A nanobody against the REDY-like protein HapK

The binder covers a patch of the bacterial REDY-like protein HapK where a helical stretch runs through a loop into a strand. Hydrophobic side chains lie along this surface, mixed with charged and polar ones. Every structure and outcome described here is computed, and none is measured.

Target sequence: MPKEIILYNLKDAVTDEEYQRYCADKKGPLIKSLPSCNDFTLVRITGSQKGEIPYAYVGIVDVTSIEDWKRDASSEPFQGFLKEWIPMVKDFHILMGSEVYGR

Starting nanobody: QVQLQESGGGLVQAGGSLRLSCAASGSTANAYNVGWYRQAPGKQRELVAAILDGVITLYANSVKGRFTISRDNAANTVYLQMNSLKPEDTAVYYCNVETSDSRGREIDYWGQGTQVTVSS

Residues are numbered sequentially along each chain, without an antibody numbering scheme. At the start, the binder's CDR1 lies against target K90, D91 and F92. CDR2 spans target Q79, L82, K83, I86 and F92 to I94, while CDR3 reaches target K11, D12, K90 and D91. All changes are in the binder, and each variant is compared with the template, the best design so far.

1. Problem: Could you tell me whether Y32R+Y59F improves predicted affinity for the target? Solution: No, predicted affinity drops sharply. In the template, CDR1 residue Y32 rests against target K90, D91 and F92, and the backbone of CDR2 residue Y59 hydrogen-bonds to target Q79 and K83. The variant has no reliable modelled placement. Phenylalanine could keep those backbone bonds, so losing the ring at 32 is the likelier cause, though neither change is tested alone.

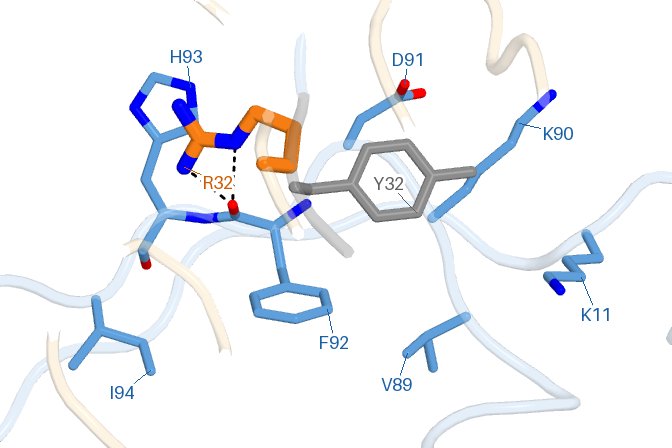
Y32R is shown near target K90, D91 and F92, with the old side chain gray, the new one orange and target residues blue. The close-ups each come from a single predicted structure, whose polar contacts are dashed; the discussion ignores those that don't recur across predictions.

2. Problem: Should the L52P variant be considered a downgrade from the template? Solution: Yes, a predicted downgrade. L52 in CDR2 touches target L82, I86 and F92, whereas proline reaches only F92. Binder N33 gains contact with F92, but D53 loses it, and V55 and I56 both leave target I94. Proline probably covers less of this hydrophobic patch and also distorts the loop.

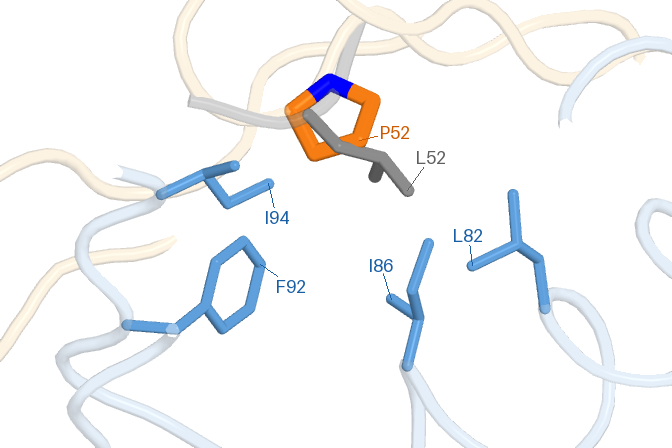
L52P is shown with target L82, I86, F92 and I94.

3. Problem: Would G104T+E106Q be expected to mature affinity? Solution: No, it severely erodes predicted affinity. In the template's CDR3, the G104 backbone hydrogen-bonds to target K90. E106 lies against target K11, D12 and K90, forming a salt bridge with K90 and a hydrogen bond to the D12 backbone. The variant finds no dependable binding position. Lost glycine flexibility or lost charge could contribute, and the pair does not separate them.

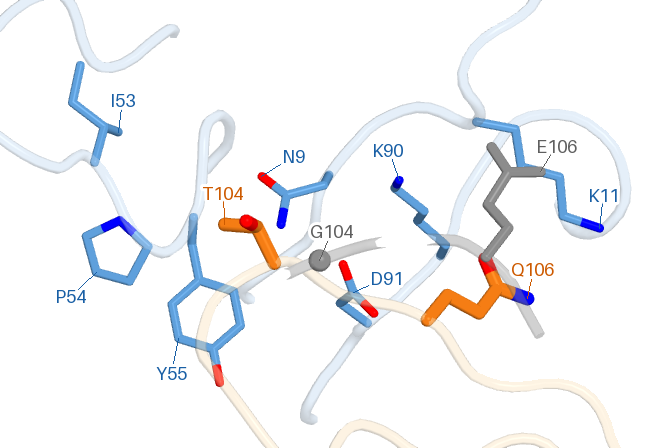
G104T+E106Q is shown near target K11, K90 and D91.

4. Problem: Does S100R improve the binder's modelled affinity? Solution: No, modelled affinity falls steeply. S100 in CDR3 hydrogen-bonds to target D91. Arginine might seem a natural partner for that aspartate, yet the resulting complex cannot be placed with confidence. A long, positive side chain may be hard to accommodate where a small hydroxyl fits, especially with target K90 next door.

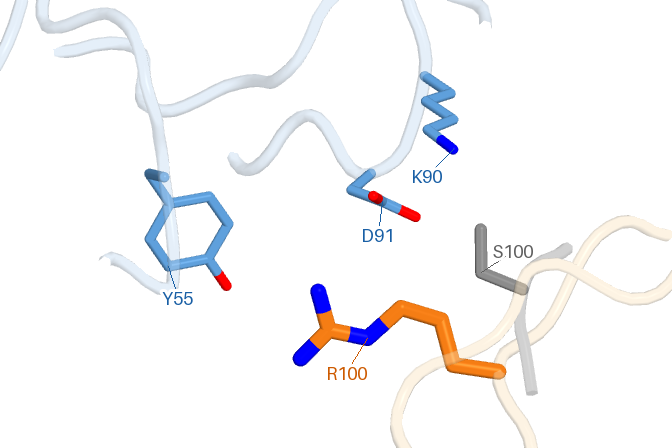
S100R is shown with target Y55, K90 and D91.

5. Problem: Is the L58D variant a step down from the template? Solution: Yes, a large predicted step down. L58 in CDR2 sits against Q79, L82 and K83 on the target's helix, and with aspartate no convincing complex emerges. Although K83 offers an opposite charge, a short carboxylate probably cannot replace leucine's nonpolar contact with L82 and the carbon chains of its neighbours.

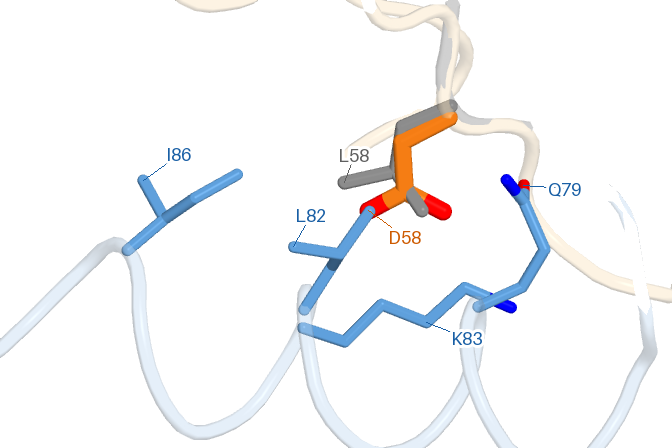
L58D, laid onto the template's pose, is shown with target Q79, L82, K83 and I86.

6. Problem: Would E106D count as an affinity-maturing change? Solution: No, it greatly erodes predicted affinity. Aspartate keeps the charge but is one carbon shorter. It still touches target K90, but loses the salt bridge, the contacts with target K11 and D12, and the hydrogen bond to the D12 backbone. This suggests that position 106 needs reach, and that negative charge alone is not enough.

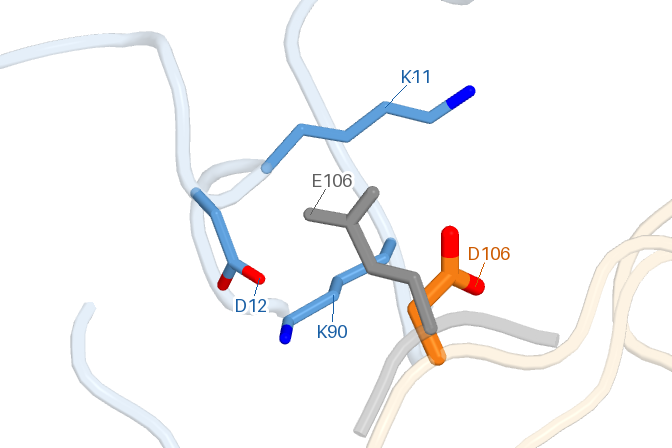
E106D is shown with target K11, D12 and K90.

7. Problem: Can you say whether L58R+S100N raises predicted affinity? Solution: No, predicted affinity drops a long way. The variant has no well-defined placement, so neither L58's contact with the target helix nor S100's bond to target D91 has a clear replacement. Arginine would bring positive charge close to target K83, and asparagine is bulkier than serine. Either could be responsible.

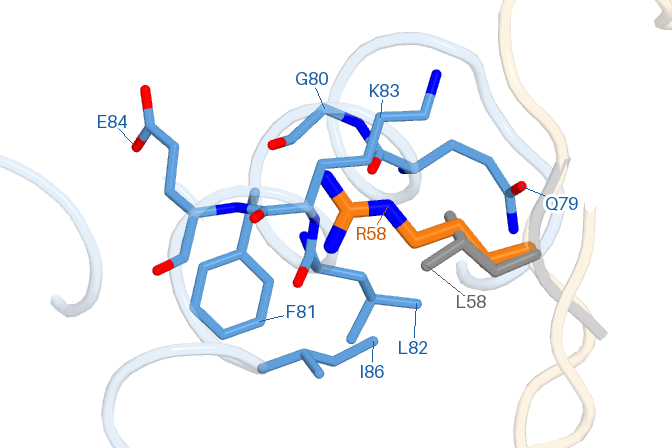
L58R, laid onto the template's pose, is shown near target Q79, L82, K83 and I86.

8. Problem: Should Y32I be regarded as a downgrade? Solution: Yes, a major predicted downgrade. This change alone leaves the binder without a trustworthy modelled position. Isoleucine is hydrophobic, but its compact, branched shape probably cannot stretch across target K90, D91 and F92 as tyrosine's flat ring does.

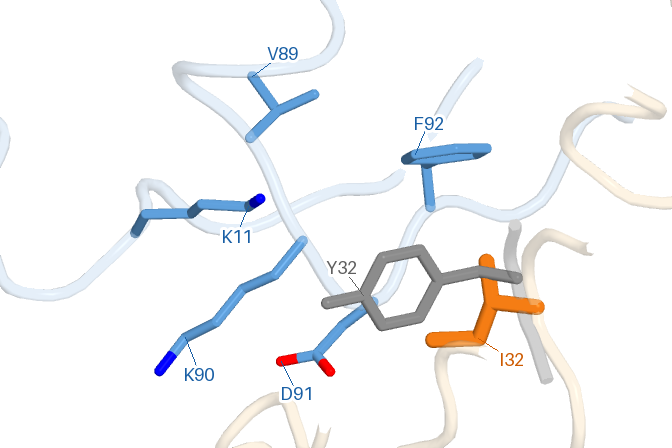
Y32I, laid onto the template's pose, is shown near target K90, D91 and F92.

9. Problem: Would N33L be expected to mature affinity? Solution: Yes, it matures predicted affinity. N33 in CDR1 only grazes target I86 and F92, while leucine settles against both. Replacing a polar amide with a nonpolar group of similar size plausibly suits these two hydrophobic partners. N33L is carried forward into the template.

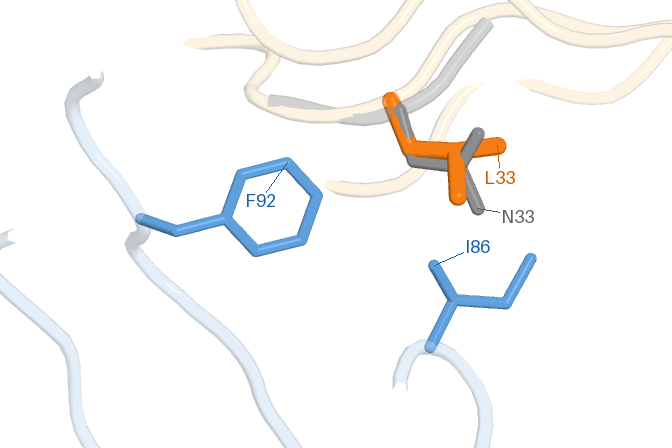
N33L is shown with target I86 and F92.

10. Problem: Does L58P+G104Q improve modelled affinity for the target? Solution: No, modelled affinity drops heavily. Proline keeps target L82 but gives up Q79 and K83, and Q104 has no consistent contact to replace glycine's backbone bond to target K90. The backbone bonds from binder T57 to Q79 and Y59 to K83 also vanish, as does L33's contact with target I86. Proline may disturb CDR2, though both changes remove contacts.

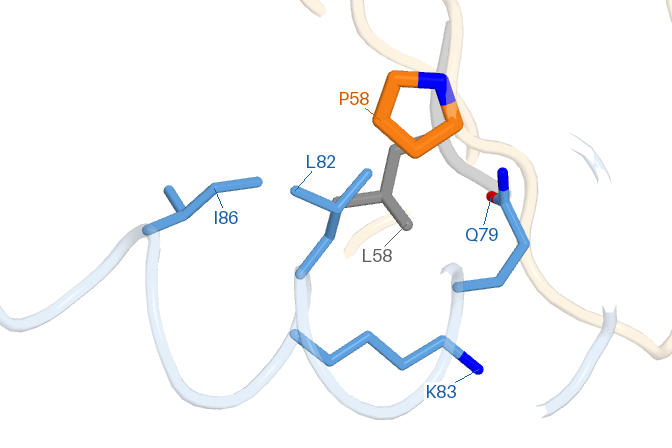
L58P is shown with target Q79, L82, K83 and I86.

11. Problem: Is the Y32N+G104L variant a downgrade from the template? Solution: Yes, a severe predicted downgrade. No credible arrangement of the complex appears. Asparagine removes the ring that lies over target K90, D91 and F92, and leucine adds bulk where glycine's backbone bonds to K90. Losing the ring could be enough, judging from Y32I, so the effect of G104L remains uncertain.

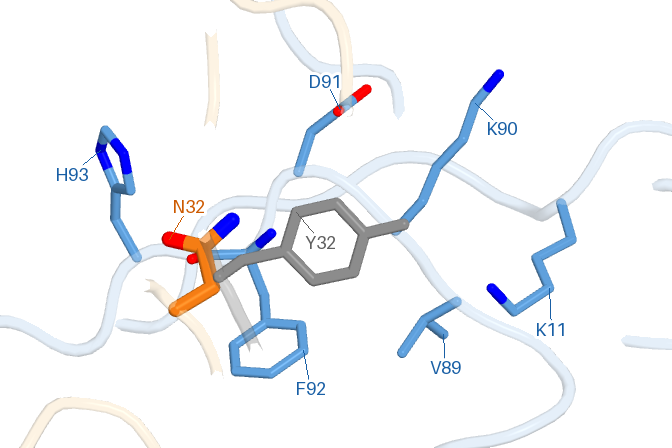
Y32N is shown near target K90, D91 and F92.

12. Problem: Would L58W+E106Y be considered affinity-maturing? Solution: No, it strongly erodes predicted affinity. W58 touches only target K83, abandoning Q79 and L82, and Y106 keeps only target K90, without glutamate's polar bonds. Binder Y59 and framework residue N61 lose their hydrogen bonds to K83, and L33 leaves target I86. Tryptophan may be too bulky to sit against the helix, but this pair cannot assign the loss to one change.

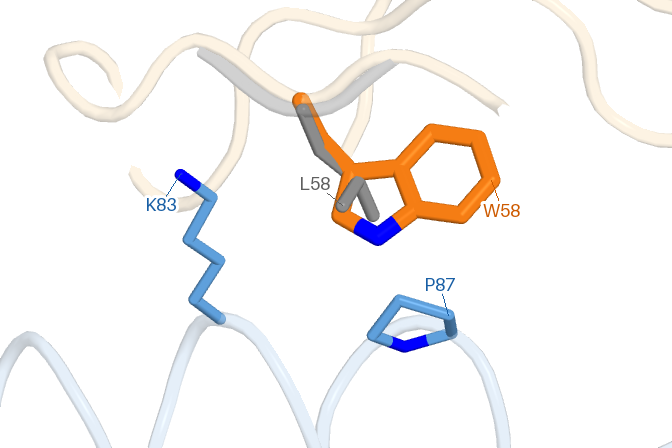
L58W is shown with target K83 and P87, with the old binder laid onto the new pose.

13. Problem: Could you tell me whether Y32L+D53Y strengthens predicted binding? Solution: No, predicted binding is far weaker. In the template, D53 in CDR2 lies along target F92, H93 and I94 and hydrogen-bonds to the I94 backbone. The variant's placement is unresolved. Tyrosine may crowd that strand, while leucine at 32 again removes the aromatic ring, so there are two possible causes.

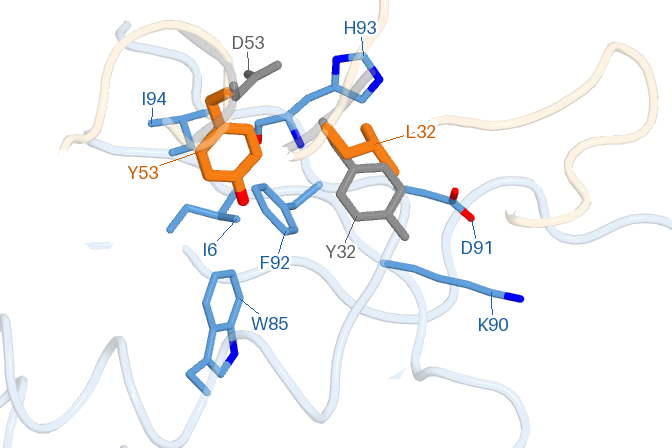
Y32L+D53Y, laid onto the template's pose, is shown near target K90, D91, F92, H93 and I94.

14. Problem: Should I56F+L58R be considered a step down? Solution: Yes, a large predicted step down. The template's CDR2 uses I56 against target I94 and L58 against the helix, but the variant has no reliable docking position. Both variants carrying L58R fare badly, perhaps because arginine is unwelcome near target K83. That leaves little to conclude about a ring at 56.

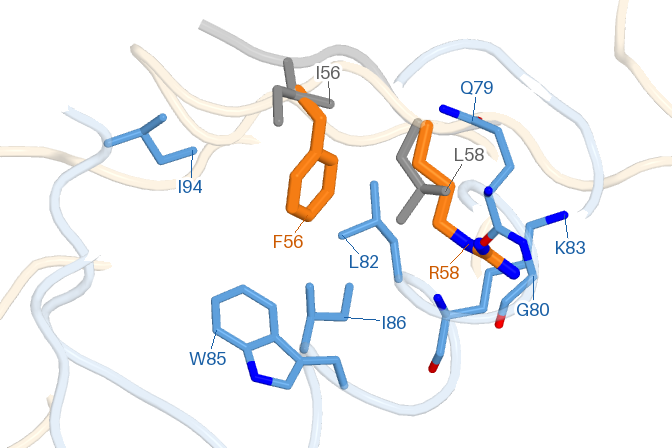
I56F+L58R, laid onto the template's pose, is shown near target Q79, L82, K83 and I94.

15. Problem: Would Y32W+L58Y be expected to mature affinity? Solution: Yes, it matures predicted affinity. W32 keeps target K90, D91 and F92, and Y58 adds target I86 to Q79, L82 and K83. Binder L47, in the framework, also gains I86, while I56 gains target F78 and E106 forms a salt bridge with target K11. In exchange, L52 leaves L82, and Y59 and N61 lose their bonds to K83. Broader ring surfaces probably outweigh those losses, though neither change can be credited alone. Both enter the template.

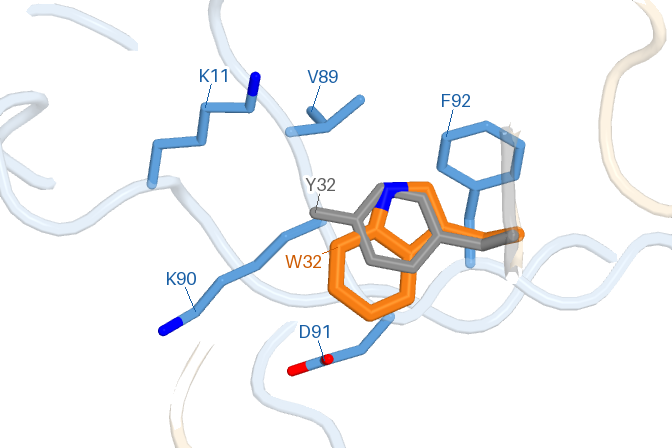
Y32W is shown near target K90, D91 and F92.

16. Problem: Does L33A+D53S improve predicted affinity? Solution: No, predicted affinity falls substantially. Alanine loses target I86 and scarcely reaches F92, whereas serine retains all of D53's contacts, including the bond to the target I94 backbone. Binder L52 regains target L82, but L47 leaves I86, and E106 trades its K11 salt bridge for an unfavorable approach to target D12. Given the gain from N33L, lost hydrophobic bulk at 33 is the likelier cause.

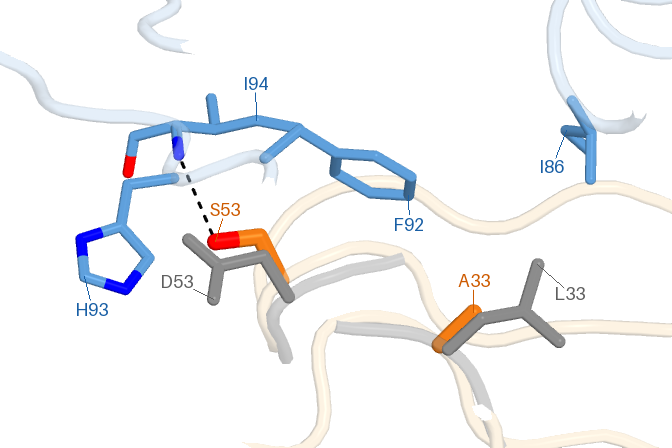
L33A+D53S is shown with target I86, F92, H93 and I94.

17. Problem: Is Y58G+Y59I a downgrade from the template? Solution: Yes, a steep predicted downgrade. The variant cannot be positioned with any certainty. Glycine removes the whole side chain that covers target Q79, L82, K83 and I86, which seems the simplest explanation. Branched isoleucine might also disturb the backbone bond from position 59 to Q79.

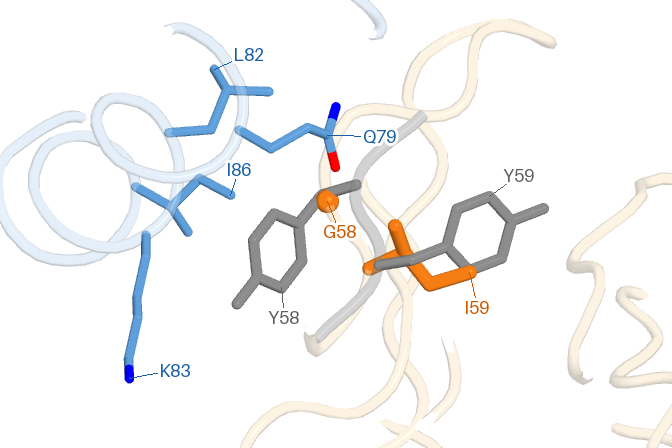
Y58G+Y59I, laid onto the template's pose, is shown with target Q79, L82, K83 and I86.

18. Problem: Would I56Y+E106Y count as affinity-maturing? Solution: Yes, it matures predicted affinity. Y56 keeps isoleucine's contacts with target F78 and I94, adds A73 and L82, and hydrogen-bonds to target E4 and W69. Y106 lies against target K11 and K90 without the former salt bridge, and binder Y58 loses target I86. The new contacts point to Y56, whose ring and hydroxyl suit a hydrophobic site with polar partners, though it is not tested alone. Both changes are carried forward.

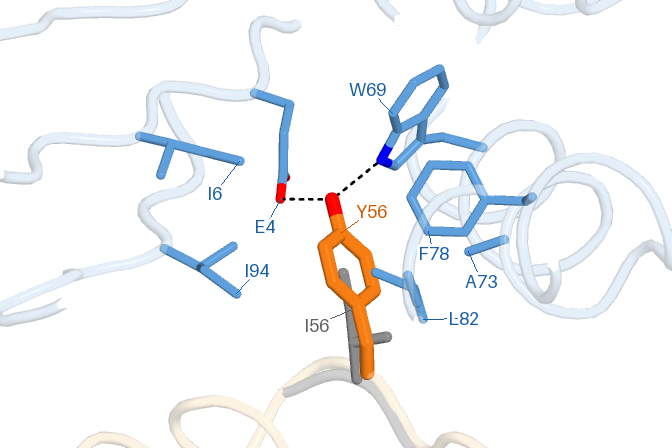
I56Y is shown with target E4, I6, W69, A73, F78, L82 and I94.

The best design overall is Y32W+N33L+I56Y+L58Y+E106Y. It is predicted to bind far better than the starting nanobody, and its interface is modelled with confidence.

Final nanobody: QVQLQESGGGLVQAGGSLRLSCAASGSTANAWLVGWYRQAPGKQRELVAAILDGVYTYYANSVKGRFTISRDNAANTVYLQMNSLKPEDTAVYYCNVETSDSRGRYIDYWGQGTQVTVSS

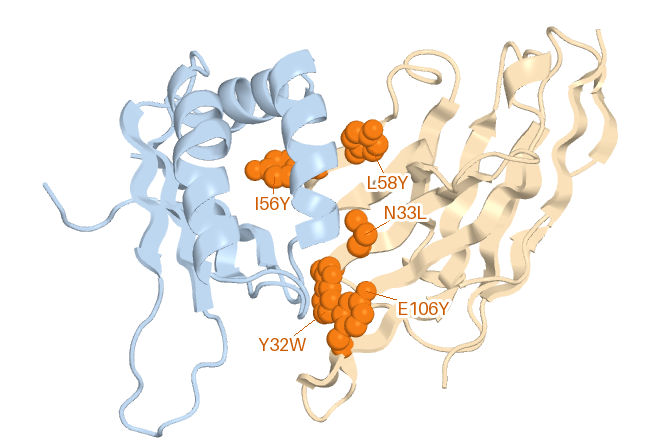
The final complex has the target in pale blue, the binder in pale orange and the side chains that differ from the start as orange spheres.

The predictions favor a binder that covers this target's hydrophobic surface with well-fitted rings and leucines. Binder position 32 prefers tyrosine or tryptophan over target K90, D91 and F92. Leucines at 33 and 52 cover target I86 and F92, with framework L47 adding to I86. Tyrosine at 56 reaches among target A73, F78, L82 and I94 and bonds to E4 and W69, while leucine or tyrosine at 58 fits the helix at Q79, L82 and K83. Position 106 appears to need enough length to reach target K11 and K90, but need not be charged. The best design also keeps D53's bond to the target I94 backbone, the backbone bonds from T57 and Y59 to target Q79, and E98's salt bridge with target K11.

The predictions argue against removing the ring at 32, proline at 52, aspartate at 58 or 106, and arginine at 100. Alanine at 33, replacements for G104, and arginine, proline, glycine or tryptophan at 58 also fare poorly, though only alongside other changes. A charge placed opposite a charged target residue is no substitute, in these models, for a side chain that fits.